# Fitting a nanobody to a Caulobacter DUF6950 protein

How can a binder cover greasy side chains while satisfying the polar groups beside them? This site on a Caulobacter DUF6950 domain-containing protein mixes leucines and aromatic rings with histidine, arginine and exposed backbone. All structures and outcomes here are model predictions, so experiments might tell a different story.

Target sequence: MIHPLDLRVQVAEATRAAFEGHAFAWGHYDCVRLAAFAALGMGYAPRLLRGGFYRTALGARRAIRRTGFASLEAAIDDLGLPRLGWAYALPSDIVALPSGEDWPALGVVMDQNHVLAFSNVDGLCRIARPAPSDIKILWSAPPCLKQP

Starting nanobody: QVQLVESGGGLVQTGGSLRLSCAASGRTSSIHIMGWFRQAPGKEREFVSSIFVAINTTFYANSVKGRFTISRDNAKNTVYLQMNSLKAEDTAVYYCAADVGAGLLTEDEDAYDYWGQGTQVTVSS

Folding the sequences together gives this model.
Amino acid sequence: MIHPLDLRVQVAEATRAAFEGHAFAWGHYDCVRLAAFAALGMGYAPRLLRGGFYRTALGARRAIRRTGFASLEAAIDDLGLPRLGWAYALPSDIVALPSGEDWPALGVVMDQNHVLAFSNVDGLCRIARPAPSDIKILWSAPPCLKQP
Amino acid sequence: QVQLVESGGGLVQTGGSLRLSCAASGRTSSIHIMGWFRQAPGKEREFVSSIFVAINTTFYANSVKGRFTISRDNAKNTVYLQMNSLKAEDTAVYYCAADVGAGLLTEDEDAYDYWGQGTQVTVSS
């Protein structure tokens, strides 16, 4: 049995390897998929992914509506992840960040000061050091004990 | 470009075992999920099992849970499907598939970008 913190680090490293440096692309390398990858690695089964494929911003909104969730935040809450303060951030936790749009951007915690997220500047998935005030929500993602 | 080659199919008696292999080549560093699907004569192709390459998370169709095990070796480019307690209804062509586009829809064949040519598994009574 792998120690919970070791799993968190392993999943965070795998998430970084899979997404860092990729340009944002709806339905592929986007913030939903970034968060979902980490959640899947921690053993959760995001119902958010059941909205099907999309390749545009409009398609992404329709996919969320197809899942029945009122918001992206509600879809992440559906995983059963408690919301905690940023001070409690651990690797592979999910964060909501400002996006300039109706929907938050999502990021994955790498360590207590860094997140992996798509940059608003160049659209590339990058390690960033967010200001604490930019963390709108932190979802704690401990190892899920249920089988998929 | 990713190429997938299945092997290990064959004829086996009910209750027997087989191990399928899927060797990936090409730009394998881009693969997020490897999956197995199967298609019996006259039926639609169905999901069997999948594994995340970088995180050792696995999924199984209900019909194979407890009998089949998907695994990945340390070389990272080969995925195995260990099939135990085989039944006549397991007879099918088994296909390996790879998700490189981060679609992450493990059971949906439309999420997989590359497919192998398939290997025949025949379970006789």

Numbering runs sequentially along each chain, with no antibody scheme, and residues are the nanobody's unless marked as the target's. Each candidate is built on the best so far, called the working design.

## G101T

Which is predicted to bind more tightly, G101T or the starting nanobody? G101T, by far. In CDR3, glycine only grazes target H28, whereas threonine rests against it and forms hydrogen bonds, including through backbone. Its small, polar side chain probably suits the histidine and steadies the loop. G101T is carried forward.

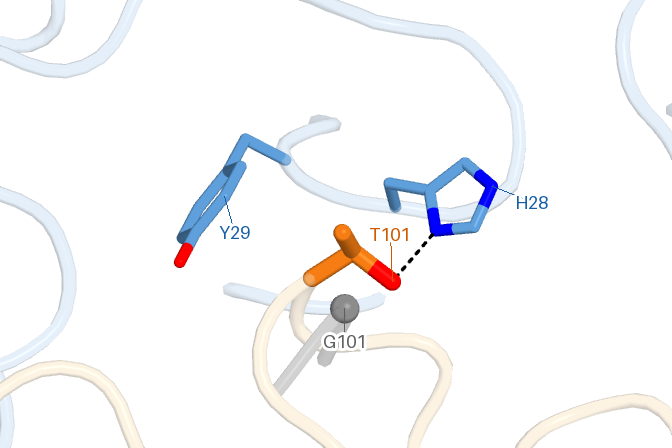
G101T beside target H28 and Y29, with the old side chain gray, the new orange and target residues blue. Throughout, dashed lines are the polar contacts of just the one model drawn; the text counts only contacts that most of the models share.

## T101G and A102L

Would T101G with A102L outcompete the working design? Plausibly not; they are predicted to be evenly matched. Position 101 loses its bonds to target H28, but L102 reaches beyond alanine's contacts to target H28, R33 and F37 in a shifted pose. Gain may offset loss, and neither mutation is kept.

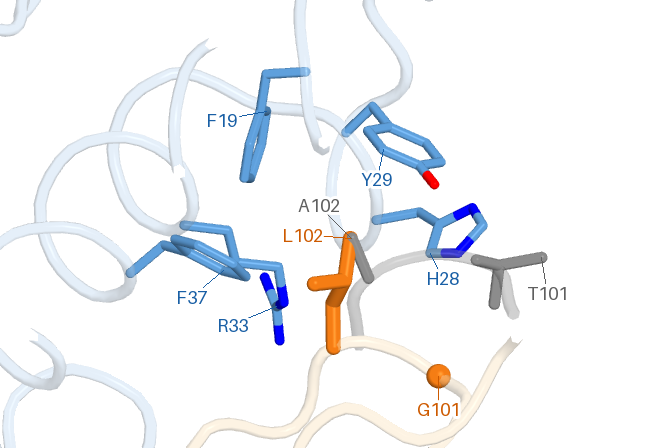
T101G and A102L with target F19, H28, Y29, R33 and F37.

## I55W and A111I

What do I55W and A111I do to predicted binding? They impair it greatly. I55, in CDR2, nestles against target F37, L40 and G41, while A111 skims target F53. Tryptophan may be too bulky, but this candidate has no reliable structure to confirm that.

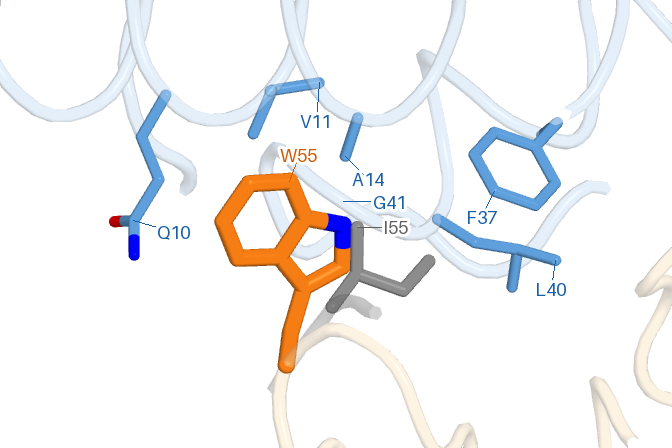
I55W near target V11, F37, L40 and G41.

## V100T and T101G

Between V100T with T101G and the working design, which should bind more tightly? The working design, by a wide predicted margin. The hydrogen bonds to target H28 and Y29 disappear and the nanobody shifts, suggesting that this stretch of CDR3 serves as an anchor.

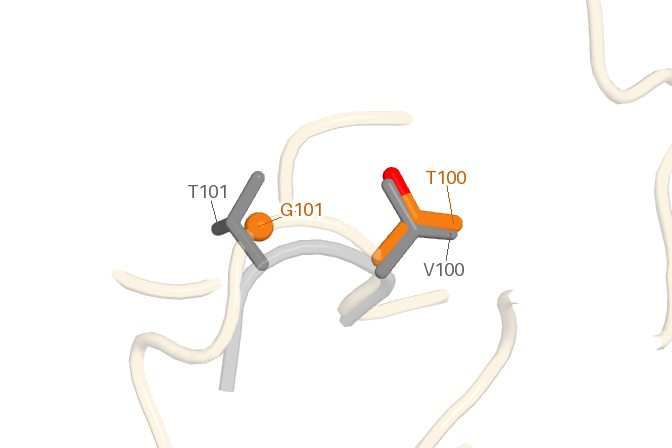
V100T and T101G, with the old binder laid onto the new pose.

## V100M and L104V

Would V100M with L104V beat the working design? No, it is predicted to lose heavily. In a shifted pose, V104 adds target A36, L40 and L49 to leucine's contacts, but position 100 loses its backbone bond to target Y29, and H32 also leaves that tyrosine. Wider hydrophobic contact apparently does not compensate.

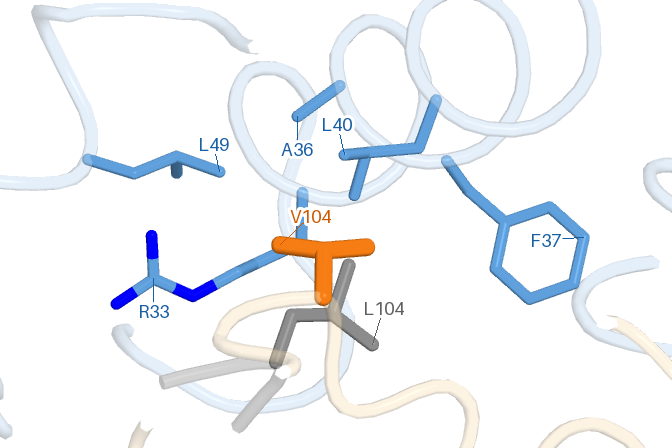
L104V among target R33, A36, F37, L40 and L49.

## I55L

How does I55L affect modelled binding? It weakens it sharply. Leucine trades target F37 and L40 for target V11, and nearby T57 loses its bond to the backbone of target L40. The two side chains are isomers, so shape probably matters here beyond greasiness.

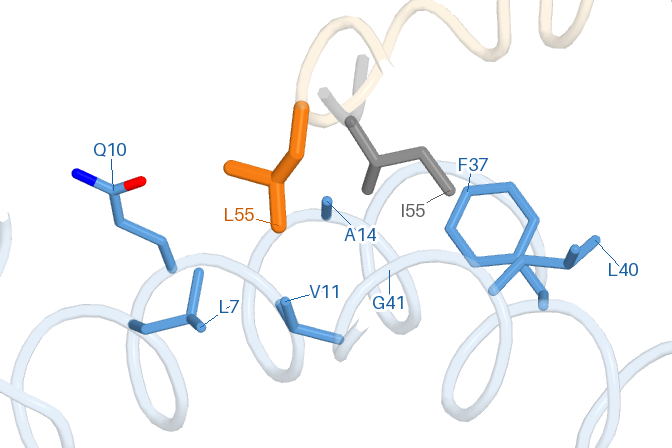
I55L with target V11, F37, L40 and G41.

## F52L and V100P

Compare F52L plus V100P with the working design: which is expected to hold tighter? The working design, by a long way. F52 lies against target F37 and L40, and V100 makes a backbone bond to target Y29. Leucine offers less surface and proline lacks an amide hydrogen, but without a dependable pose either explanation is conjecture.

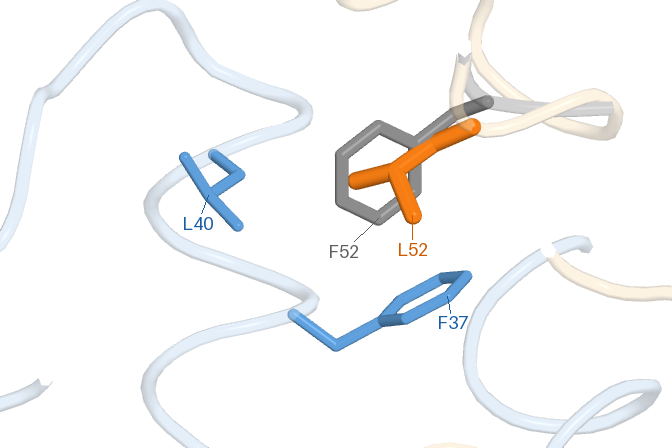
F52L beside target F37 and L40.

## G103S

Would G103S outcompete the working design? No, its computed binding is far weaker. Both residues make a backbone bond to target R33, so the local contact does not explain the loss. Elsewhere, I55 slips off target F37 and L40, which may contribute.

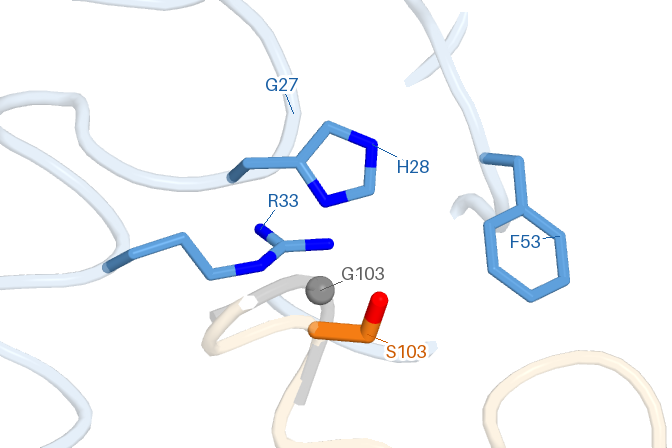
G103S near target G27, H28, R33 and F53.

## H32N and L105G

What becomes of predicted binding with H32N and L105G? It falls steeply. H32, in CDR1, touches target A18 and bonds to target Y29, while L105 covers target L49, G52 and F53. Neither replacement keeps a stable contact, and the pose moves. Either loss could be responsible.

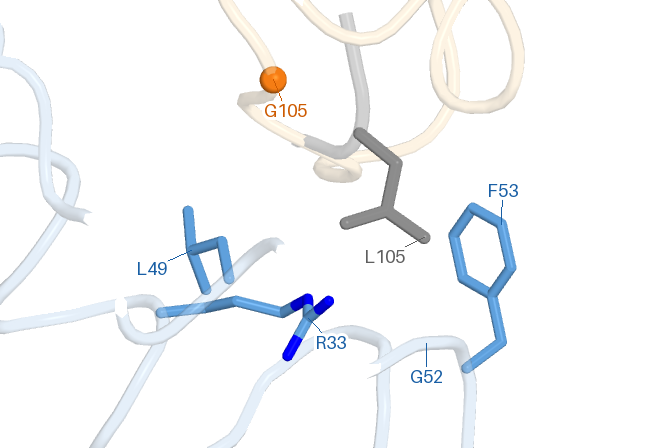
L105G with target R33, L49, G52 and F53.

## F59K and L105N

Which binds more tightly in the model, F59K with L105N or the working design? The working design, by far. Position 59 leaves target L40, and N105 exchanges leucine's packing for hydrogen bonds to target R33 and the backbone of target L49. Such bonds compete with water and may not repay the lost hydrophobic burial.

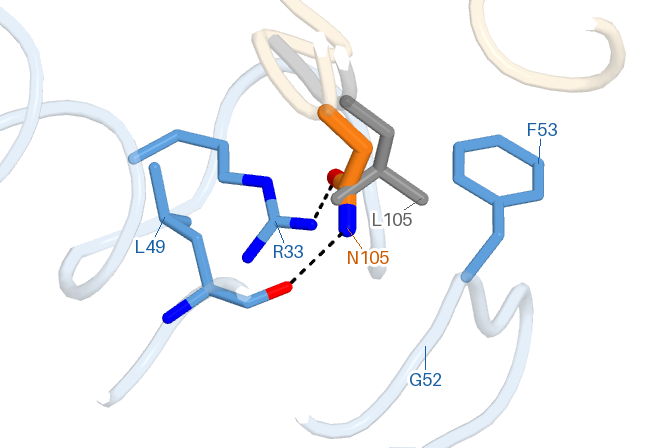
L105N beside target R33, L49, G52 and F53.

## T57R and G103S

Would T57R with G103S outcompete the working design? Yes, it is predicted to. Arginine keeps threonine's bond to the backbone of target L40, adds backbone partners at target G43 and Y44, and leans on target P148. S103 still bonds to target R33, while F59 leaves target L40.

Since G103S alone fares badly, the gain probably comes from arginine, whose long side chain can donate hydrogen bonds to several carbonyls. Both mutations are carried forward.

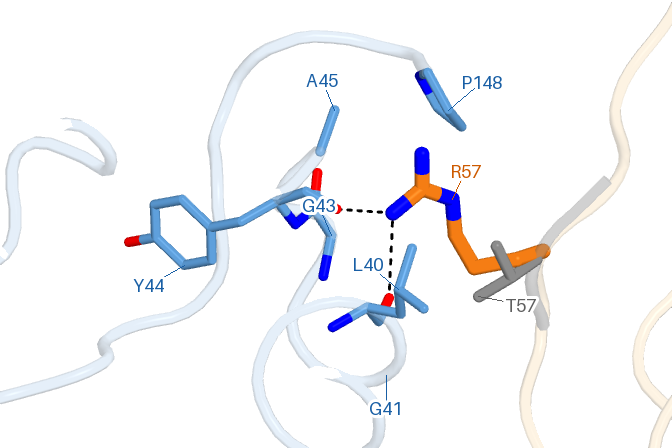
T57R with target L40, G43, Y44 and P148.

## A102W and L105N

How do A102W and L105N affect expected binding? They impair it severely. Tryptophan adds contacts with target H28 and R33, but asparagine gives up leucine's packing and the pose shifts. Both candidates containing L105N fare poorly, though neither isolates it.

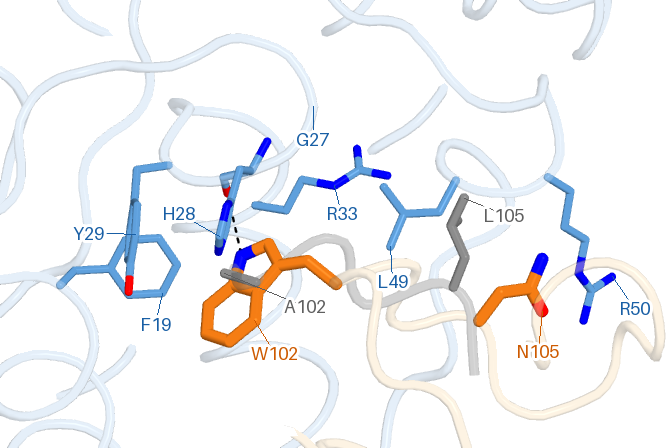
A102W and L105N with target F19, H28, Y29, R33 and L49.

## H32I and V100T

Set H32I with V100T against the working design: which is predicted to bind more tightly? The new candidate. I32 keeps target A18 and exchanges histidine's contacts with target Y29 for packing against target F37. T100 retains the backbone bond to target Y29. A better hydrophobic match at 32 is plausible, but the effects cannot be separated. Both mutations are kept.

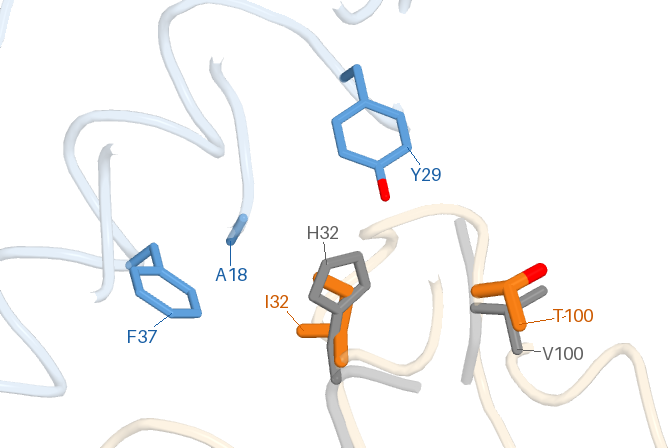
H32I and V100T near target A18, Y29 and F37.

## T101W and A111I

Would T101W with A111I displace the working design from the target? No, it is expected to lose badly. Tryptophan touches target H28 and Y29 and keeps the backbone bond, but sacrifices threonine's additional bond to that histidine. Position 111 loses target F53. Both positions may prefer small residues.

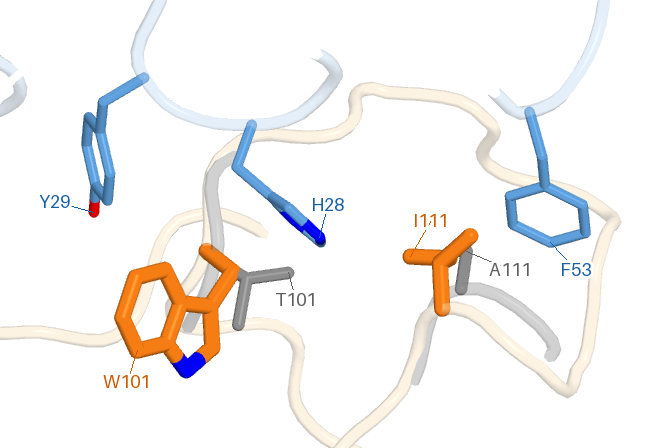
T101W and A111I with target H28, Y29 and F53.

## I32F and A111L

What do I32F and A111L do to computed binding? They reduce it greatly. F32 adds target F19 and Y29, and L111 still meets target F53. However, D108 and D110 leave target F53 and L104 leaves target L49, so the added bulk may unseat CDR3.

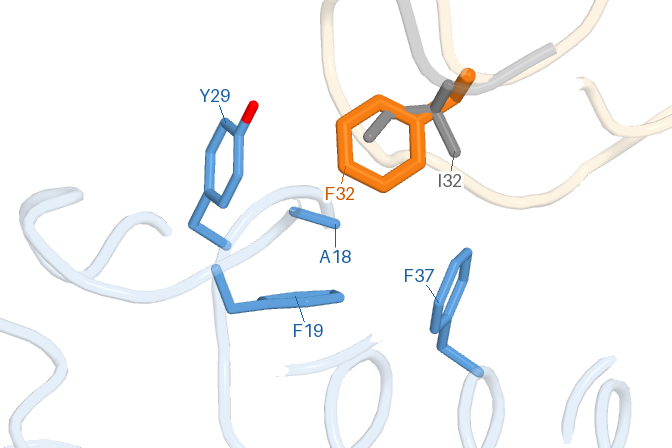
I32F among target A18, F19, Y29 and F37.

## R57T and S103G

Which has the tighter predicted grip, R57T with S103G or the working design? The working design. Threonine gives up target Y44 and P148, while position 103 bonds to target R33 either way. This reversal supports the value of arginine's reach.

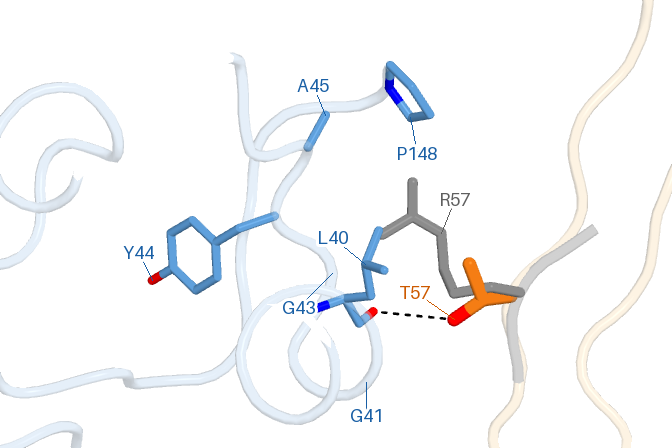
R57T with target L40, G43, Y44 and P148.

## A54L and R57P

Would A54L with R57P outcompete the working design? Probably not; their modelled binding is about equal. Proline touches target L40 but loses arginine's hydrogen bonds. Leucine settles against target A14, A17 and A18, a patch alanine hardly reaches, which may compensate. Neither mutation is kept.

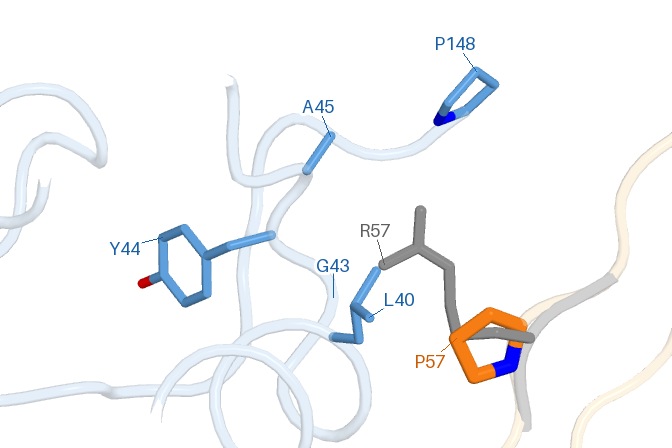
R57P near target L40, Y44 and P148.

## The design with H32I, T57R, V100T, G101T and G103S

The best design overall carries these five mutations. It is predicted to bind far better than the start, and its interface is modelled with confidence.

Final sequence: QVQLVESGGGLVQTGGSLRLSCAASGRTSSIIIMGWFRQAPGKEREFVSSIFVAINRTFYANSVKGRFTISRDNAKNTVYLQMNSLKAEDTAVYYCAADTTASLLTEDEDAYDYWGQGTQVTVSS

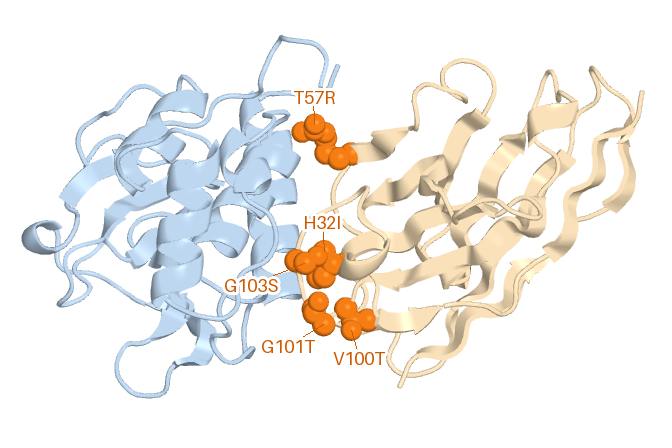
The final complex, with the target pale blue, the nanobody pale orange and side chains that differ from the start as orange spheres.

## What this target wants

The predictions favor a hydrophobic center flanked by hydrogen bonds. Nonpolar I32, F52, I55 and L104 gather around target F37, while L105 covers target L49 and F53. On one flank, positions 100 and 103 make backbone bonds to target Y29 and R33, and small, polar T101 engages target H28, the clearest single gain. On the other, a long donor at 57 reaches the backbone of target L40 and Y44, although proline is tolerated there alongside A54L.

The predictions argue against leucine at 55 and against S103 without R57. Less certainly, because the evidence comes from paired mutations, they disfavor glycine or asparagine at 105, large aromatics at 32, 55 and 101, and bigger side chains at 111. Extra contacts at one position are a poor guide unless the rest of the interface stays seated.